Designing a minibinder against a GNAT family acetyltransferase

How can a small protein grip a surface that mixes oily side chains with charged ones? This site, on a GNAT family acetyltransferase from Hathewaya, sets leucines and aromatic rings among acidic and basic residues. Covering nonpolar groups is generally favorable, but burying a charge without a partner is costly.

The target sequence, possibly one domain of the protein: MLYMDFEAEGIKVRNVVKDDIKTINDEIINNNCFMQNTNVLKKEDLYERFLEYYLTEGEIFLKFLNKEDEFLGFLKGRIEFKSCNMAWINCLFIKEIYIKNGLANSILKNIIKFLRNYHDVNTIYTGVAKDEKEYLDFWKGNGFQVLRVSKEFYNINEQKKDMIILGKSFMV

The starting binder, 75 residues long: MEFETLFKFLKRRMKEYRFDRNGDRPDGGYATFKNPKELLEYYLERVKKSPEDFFGSAEGKEKLIRFIEEEIKKV

Predicted starting complex, target first:
Amino acid sequence: MLYMDFEAEGIKVRNVVKDDIKTINDEIINNNCFMQNTNVLKKEDLYERFLEYYLTEGEIFLKFLNKEDEFLGFLKGRIEFKSCNMAWINCLFIKEIYIKNGLANSILKNIIKFLRNYHDVNTIYTGVAKDEKEYLDFWKGNGFQVLRVSKEFYNINEQKKDMIILGKSFMV
Amino acid sequence: MEFETLFKFLKRRMKEYRFDRNGDRPDGGYATFKNPKELLEYYLERVKKSPEDFFGSAEGKEKLIRFIEEEIKKV
């Protein structure tokens, strides 16, 4: 469990607590959303993903709130503390009603800035299903580059899908 | 929810997690554990340090500790 607590550009970034899991599950079920890496965060697995976060060092699980404390979305990922620190963003969920004014881009930009400044993260990775062009374009538009393909990574309803792995590096 | 969910989590982790020197995984290639014993010892320490109310009761926590300790003996 790694704590990240900050505010930027009117967005509150807070750690997910156990009582948030019901709310997050309801948001996934009841809304169209910008969401990726669904193989990692299935609705029936959210409590197990919370336990992974709670019990495992370097795991991050964040909720995003506006100034009125309305739920905007969540992120799950991890930081690996090595000679060059790296992070994975396993899931980024933003409610569709909040995407229009670049909110997802602003949230991602401020998360990246925090990871760089407070955890010395040099490289950030993420994965997108091959057929999710809008998500691929989102990450590319935020300076992520396609690095490799993990073939048949996703297994959803016995249908296998490739994952495109993207990365962003901050070399001096 | 607490004890039963943690038990399912650990069982799934042990079955599906790749154990090599670098902990290679398709979604990141991050290294976590070298072998099943290292994984169990890691989570045993974390469970012992966690508050009892997280597990629903003192009995729930103790049952989970005993489960992990017995699983360590098998590996």

All structures and outcomes here are computed, so better and worse refer to predicted scores and never to measured affinities. Each mutant is made from, and compared with, the best design so far, called the template. Changes are always in the binder.

1. What happens with Leu6 to His and Arg12 to Gln in the first helix, plus Ala31 to Ser in a loop? Result: The modelled interface deteriorates sharply. In the template, Leu6 rests on target Leu51, Arg12 forms salt bridges with target Asp45 and Glu48, and Ala31 has no lasting contact. The mutant cannot be placed reliably on the target, so the responsible change is unknown.

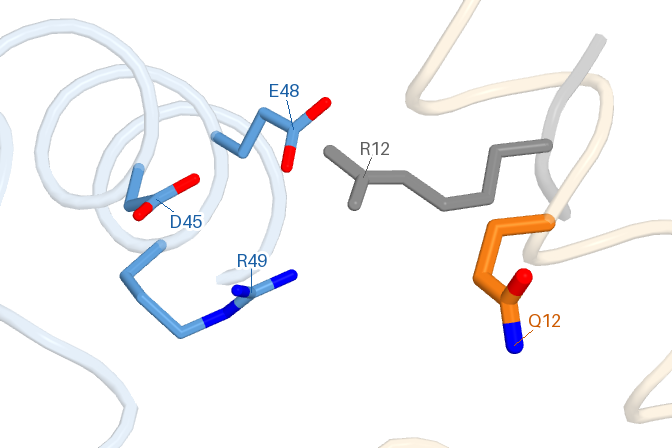
Arg12 to Gln near target Asp45, Glu48 and Arg49, with the old side chain gray, the new one orange and target residues blue. Only one of the repeated predictions is pictured each time, with dashes for its possible hydrogen bonds; the text follows the consensus of the predictions, so the two can differ.

2. How does the binder fare with Lys8 to Leu in the first helix, plus Tyr42 to Ser and Tyr43 to Phe in the second? Result: Predicted affinity decreases. Position 8 loses a marginal contact. Ser42 lacks the tyrosine's hydrogen bond to the backbone of target Glu57, while Phe43 still lies against target Leu55 but cannot hydrogen-bond to target Thr56. Either lost bond could matter.

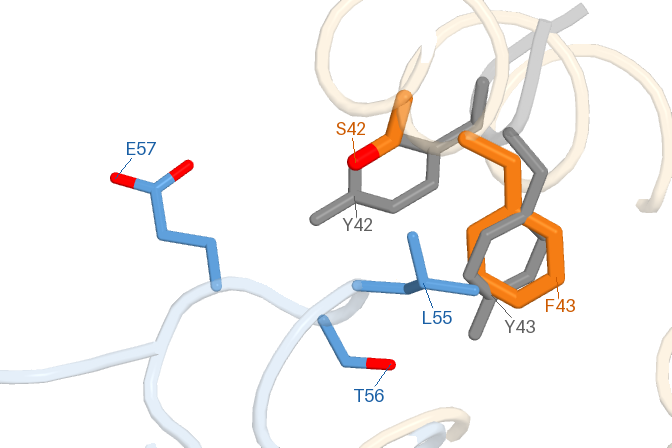
Tyr42 to Ser and Tyr43 to Phe beside target Leu55, Thr56 and Glu57.

3. What follows from the loop changes Asp27 to Asn and Phe54 to Arg, together with Arg46 to Met? Result: The score is about the same. The binder shifts, and Asn27 only grazes target Phe153. Met46 touches target Glu57 without the former salt bridge. Arg54 leaves target Phe50 and Leu51 but makes a backbone hydrogen bond with target Tyr54, so gains may offset losses.

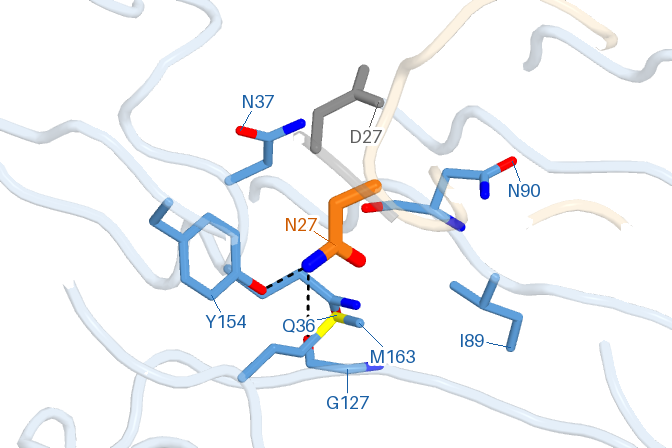
Asp27 to Asn near target Asn37, Asn90 and Met163, with the old binder overlaid on the new pose.

4. What does Tyr42 to Phe do alone? Result: It is expected to hurt. Removing just the hydroxyl eliminates the hydrogen bond to the backbone of target Glu57, and the remaining ring hardly reaches target Leu55. This suggests that the tyrosine earns its place through its polar tip, which may also explain part of mutant 2's decline.

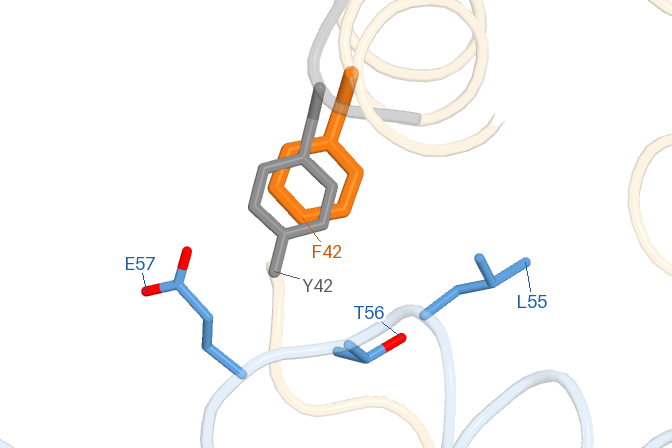
Tyr42 to Phe beside target Leu55, Thr56 and Glu57.

5. What about Gly28 to Asp in the loop, with Tyr42 to Arg and Arg46 to His? Result: This mutant is inferior by the score. The binder moves, and Asp28 meets target Phe153. His46 stays on target Leu55, while the salt bridge to target Glu57 passes from position 46 to Arg42. A charge pair may be a poor substitute for the tyrosine's backbone bond, though the other changes could contribute.

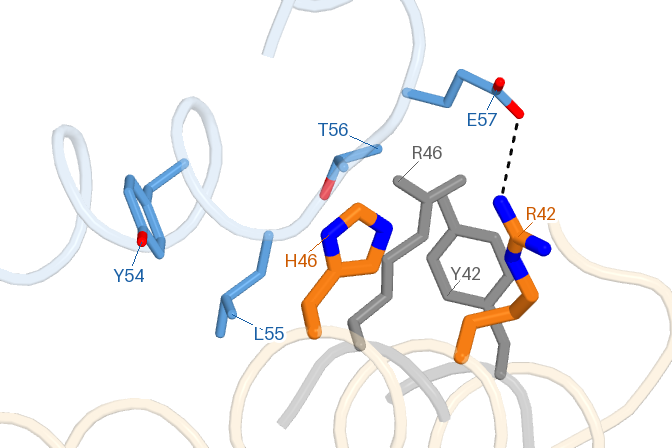
Tyr42 to Arg and Arg46 to His near target Tyr54, Leu55, Thr56 and Glu57.

6. How does the first helix respond to Thr5 to Ser, Arg12 to Gly and Arg13 to Lys? Result: Predicted affinity is essentially unchanged. Ser5 loses threonine's packing against target Tyr47 and Leu51, and Gly12 gives up the arginine's salt bridges. Lys13 preserves the pairing with target Glu52. Arg12 thus seems dispensable here, casting suspicion on the other changes in mutant 1, particularly the polar histidine in place of Leu6.

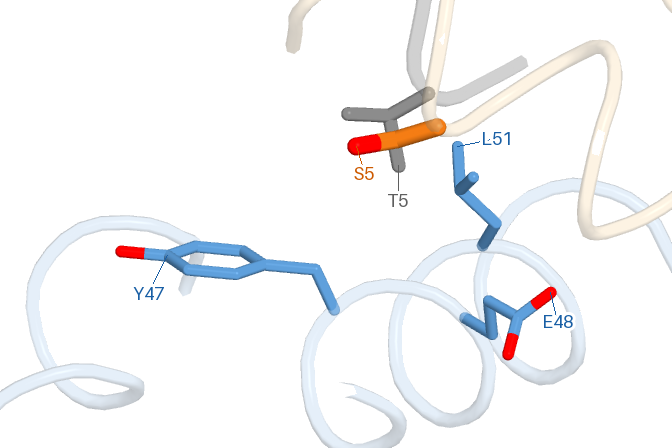
Thr5 to Ser near target Tyr47, Glu48 and Leu51.

7. What is the effect of Gly28 to Phe in the loop? Result: The modelled interface holds steady. Glycine only brushes target Arg78 and Trp88, whereas the new ring nestles against target Asn37, Asn90, Phe153, Tyr154 and Met163. The contacts do not explain why this extra packing brings no benefit.

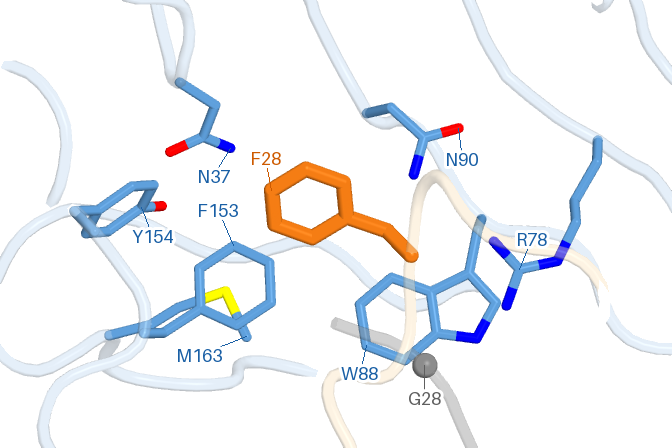
Gly28 to Phe among target Asn37, Arg78, Trp88, Asn90, Phe153, Tyr154 and Met163.

8. What is the effect of Phe54 to Leu, in the loop after the second helix? Result: Predicted affinity increases, and this mutant becomes the template. Leucine keeps the ring's contacts with target Phe50 and Tyr54, lets go of target Leu51 and gains a backbone hydrogen bond with target Tyr47. Binder Asp53 gains one with target Lys18. A smaller nonpolar side chain plausibly lets this loop settle more snugly.

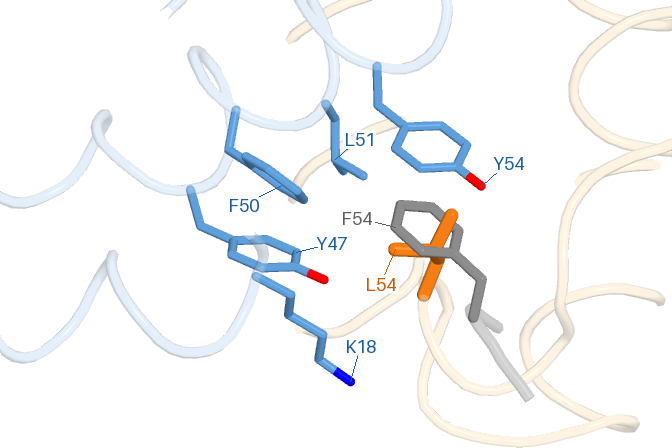
Phe54 to Leu near target Lys18, Tyr47, Phe50, Leu51 and Tyr54.

9. What comes of Thr5 to Ala and Phe9 to Leu in the first helix, with Tyr30 to Asn in the loop? Result: The modelled interface improves, and all three changes are carried forward. Ala5 adds target Tyr47 to its contact with Glu48. Leu9 adds target Leu51 while keeping Glu48 and Glu52. Position 30 moves from grazing target Arg78 and Glu80 to resting on Lys82. Compact side chains may fit the two proteins' helices together better, but no single change can be credited.

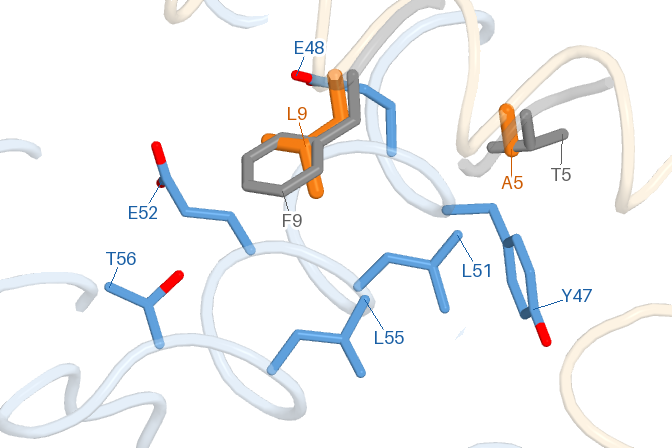
Thr5 to Ala and Phe9 to Leu facing target Tyr47, Glu48, Leu51 and Glu52.

10. How do Leu6 to Ala, Arg25 to Asp in the loop and Arg46 to Gln fare together? Result: The combination is superior by the score and becomes the template. Arg25 sat against the like charge of target Arg78; Asp25 removes that repulsion and makes a backbone hydrogen bond with it. Binder Asp24 also pairs with target Arg148. Position 6 remains marginal, and Gln46 keeps its packing on target Leu55 but loses a backbone hydrogen bond there and the salt bridge to target Glu57. The charge reversal is a plausible cause, though it is not tested alone.

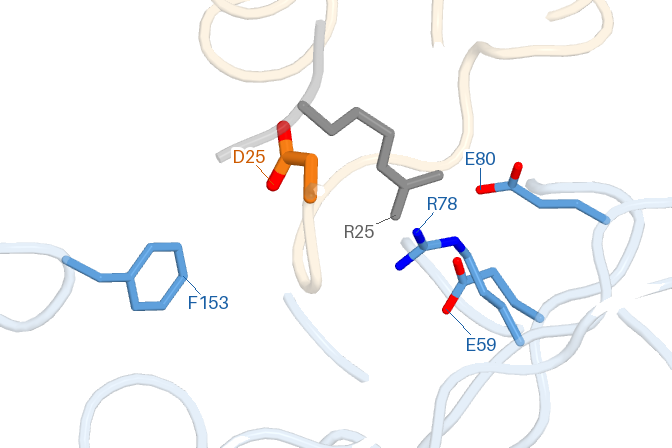
Arg25 to Asp near target Glu59, Arg78, Glu80 and Phe153.

11. What happens with Ala5 to Gly? Result: The change is expected to hurt. Alanine's methyl group fits against target Tyr47 and Glu48, whereas glycine only skims target Glu48 and Leu51. Glycine also tends to destabilize helices, so both packing and rigidity may suffer.

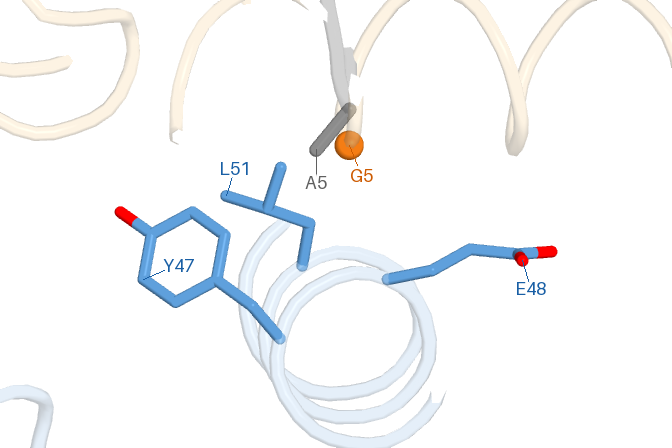
Ala5 to Gly near target Tyr47, Glu48 and Leu51.

12. What about Glu2 to Pro, Lys8 to Arg and Asp27 to Pro? Result: Predicted affinity stays roughly level. Pro2 remains on target Tyr47 but loses the salt bridge to target Lys18. Arg8 keeps lysine's pairing with target Asp45 and Glu48. Pro27 trades a salt bridge with target Arg49 for contact with target Trp88. Neither lost charge pair appears essential.

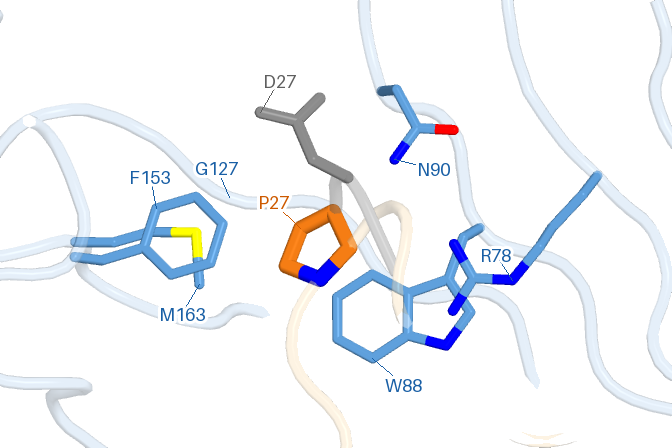
Asp27 to Pro near target Arg78, Trp88, Asn90 and Phe153, with the old binder overlaid on the new pose.

13. What follows from Lys11 to Arg in the first helix, with Gly29 to Val and Thr32 to Pro in the loop? Result: The score hardly moves. Position 11 stays clear of the target, Val29 loses a faint contact with target Arg78, and Pro32 just reaches target Thr56 and Glu57. These positions probably contribute little to the interface.

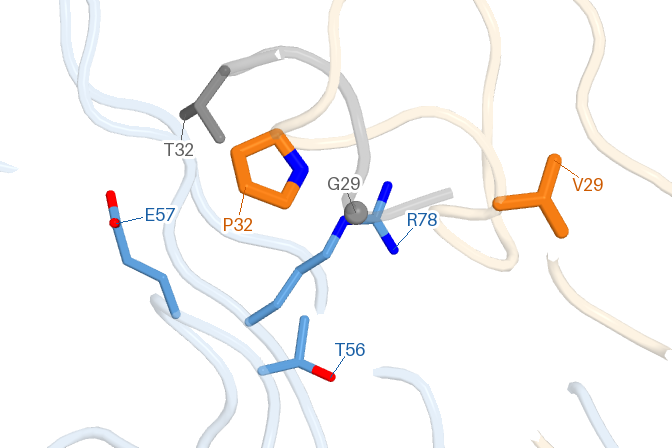
Gly29 to Val and Thr32 to Pro near target Thr56, Glu57 and Arg78.

14. What does Asp27 to Pro do alone? Result: It is expected neither to help nor to hurt. Proline lies against target Trp88, Asn90 and Met163, but the salt bridge to target Arg49 goes, as do nearby backbone hydrogen bonds with target Trp88 and Arg78. Packing seems to compensate for the lost polar contacts.

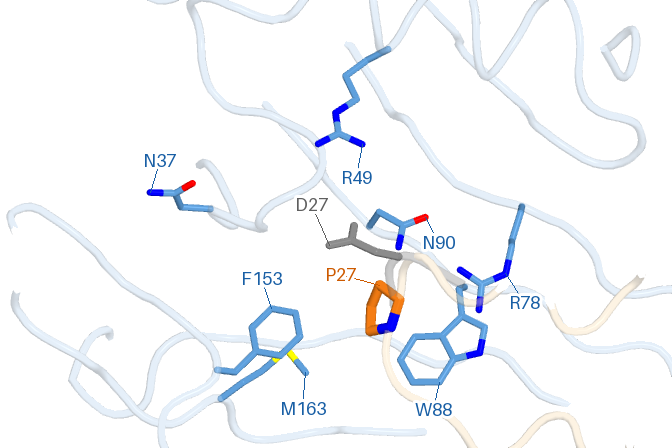
Asp27 to Pro near target Arg49, Arg78, Trp88, Asn90 and Met163.

15. What does Lys8 to Arg do alone? Result: The modelled interface is about as good as before. Lysine pairs with target Asp45 and Glu48, while arginine here keeps only Glu48. Either positive side chain appears to suit this acidic patch.

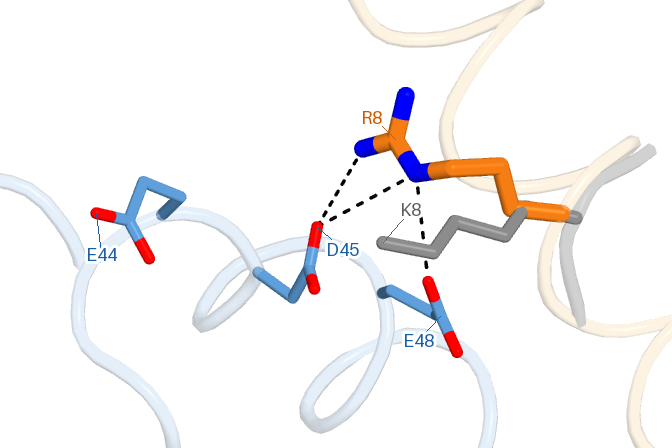
Lys8 to Arg near target Glu44, Asp45 and Glu48.

The best design is mutant 10, which is far superior to the start by the score and has a confidently predicted interface. It carries Thr5 to Ala, Leu6 to Ala, Phe9 to Leu, Arg25 to Asp, Tyr30 to Asn, Arg46 to Gln and Phe54 to Leu.

Its sequence: MEFEAAFKLLKRRMKEYRFDRNGDDPDGGNATFKNPKELLEYYLEQVKKSPEDLFGSAEGKEKLIRFIEEEIKKV

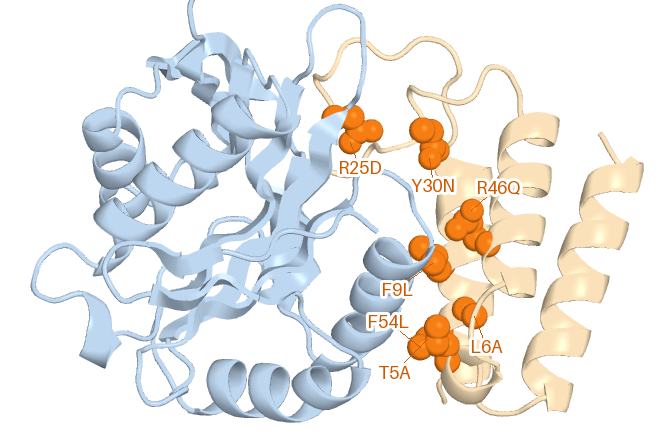
The whole final complex, with the target pale blue, the binder pale orange and side chains that differ from the start as orange spheres.

What does this target want? Along its helix from Tyr47 to Leu55, the predictions favor compact nonpolar partners: binder Ala5, Leu9 and Leu54, with only the last shown to help on its own. They also favor binder Tyr42, whose hydroxyl reaches the target backbone, beside Tyr43, which contacts target Leu55 and Thr56.

Charges are complementary in the best model. Binder Lys8, Arg12 and Arg13 face target Asp45, Glu48 and Glu52, although individual salt bridges often seem expendable. The acidic binder loop around Asp24 and Asp25 meets target Arg148 and Arg78, while its Pro26 rests on target Trp88, Phe153 and Met163.

The predictions argue against replacing binder Tyr42 or putting glycine at position 5, and more tentatively against histidine at 6 or a positive charge at 25. Extra packing at binder positions 27 and 28 brings no computed gain.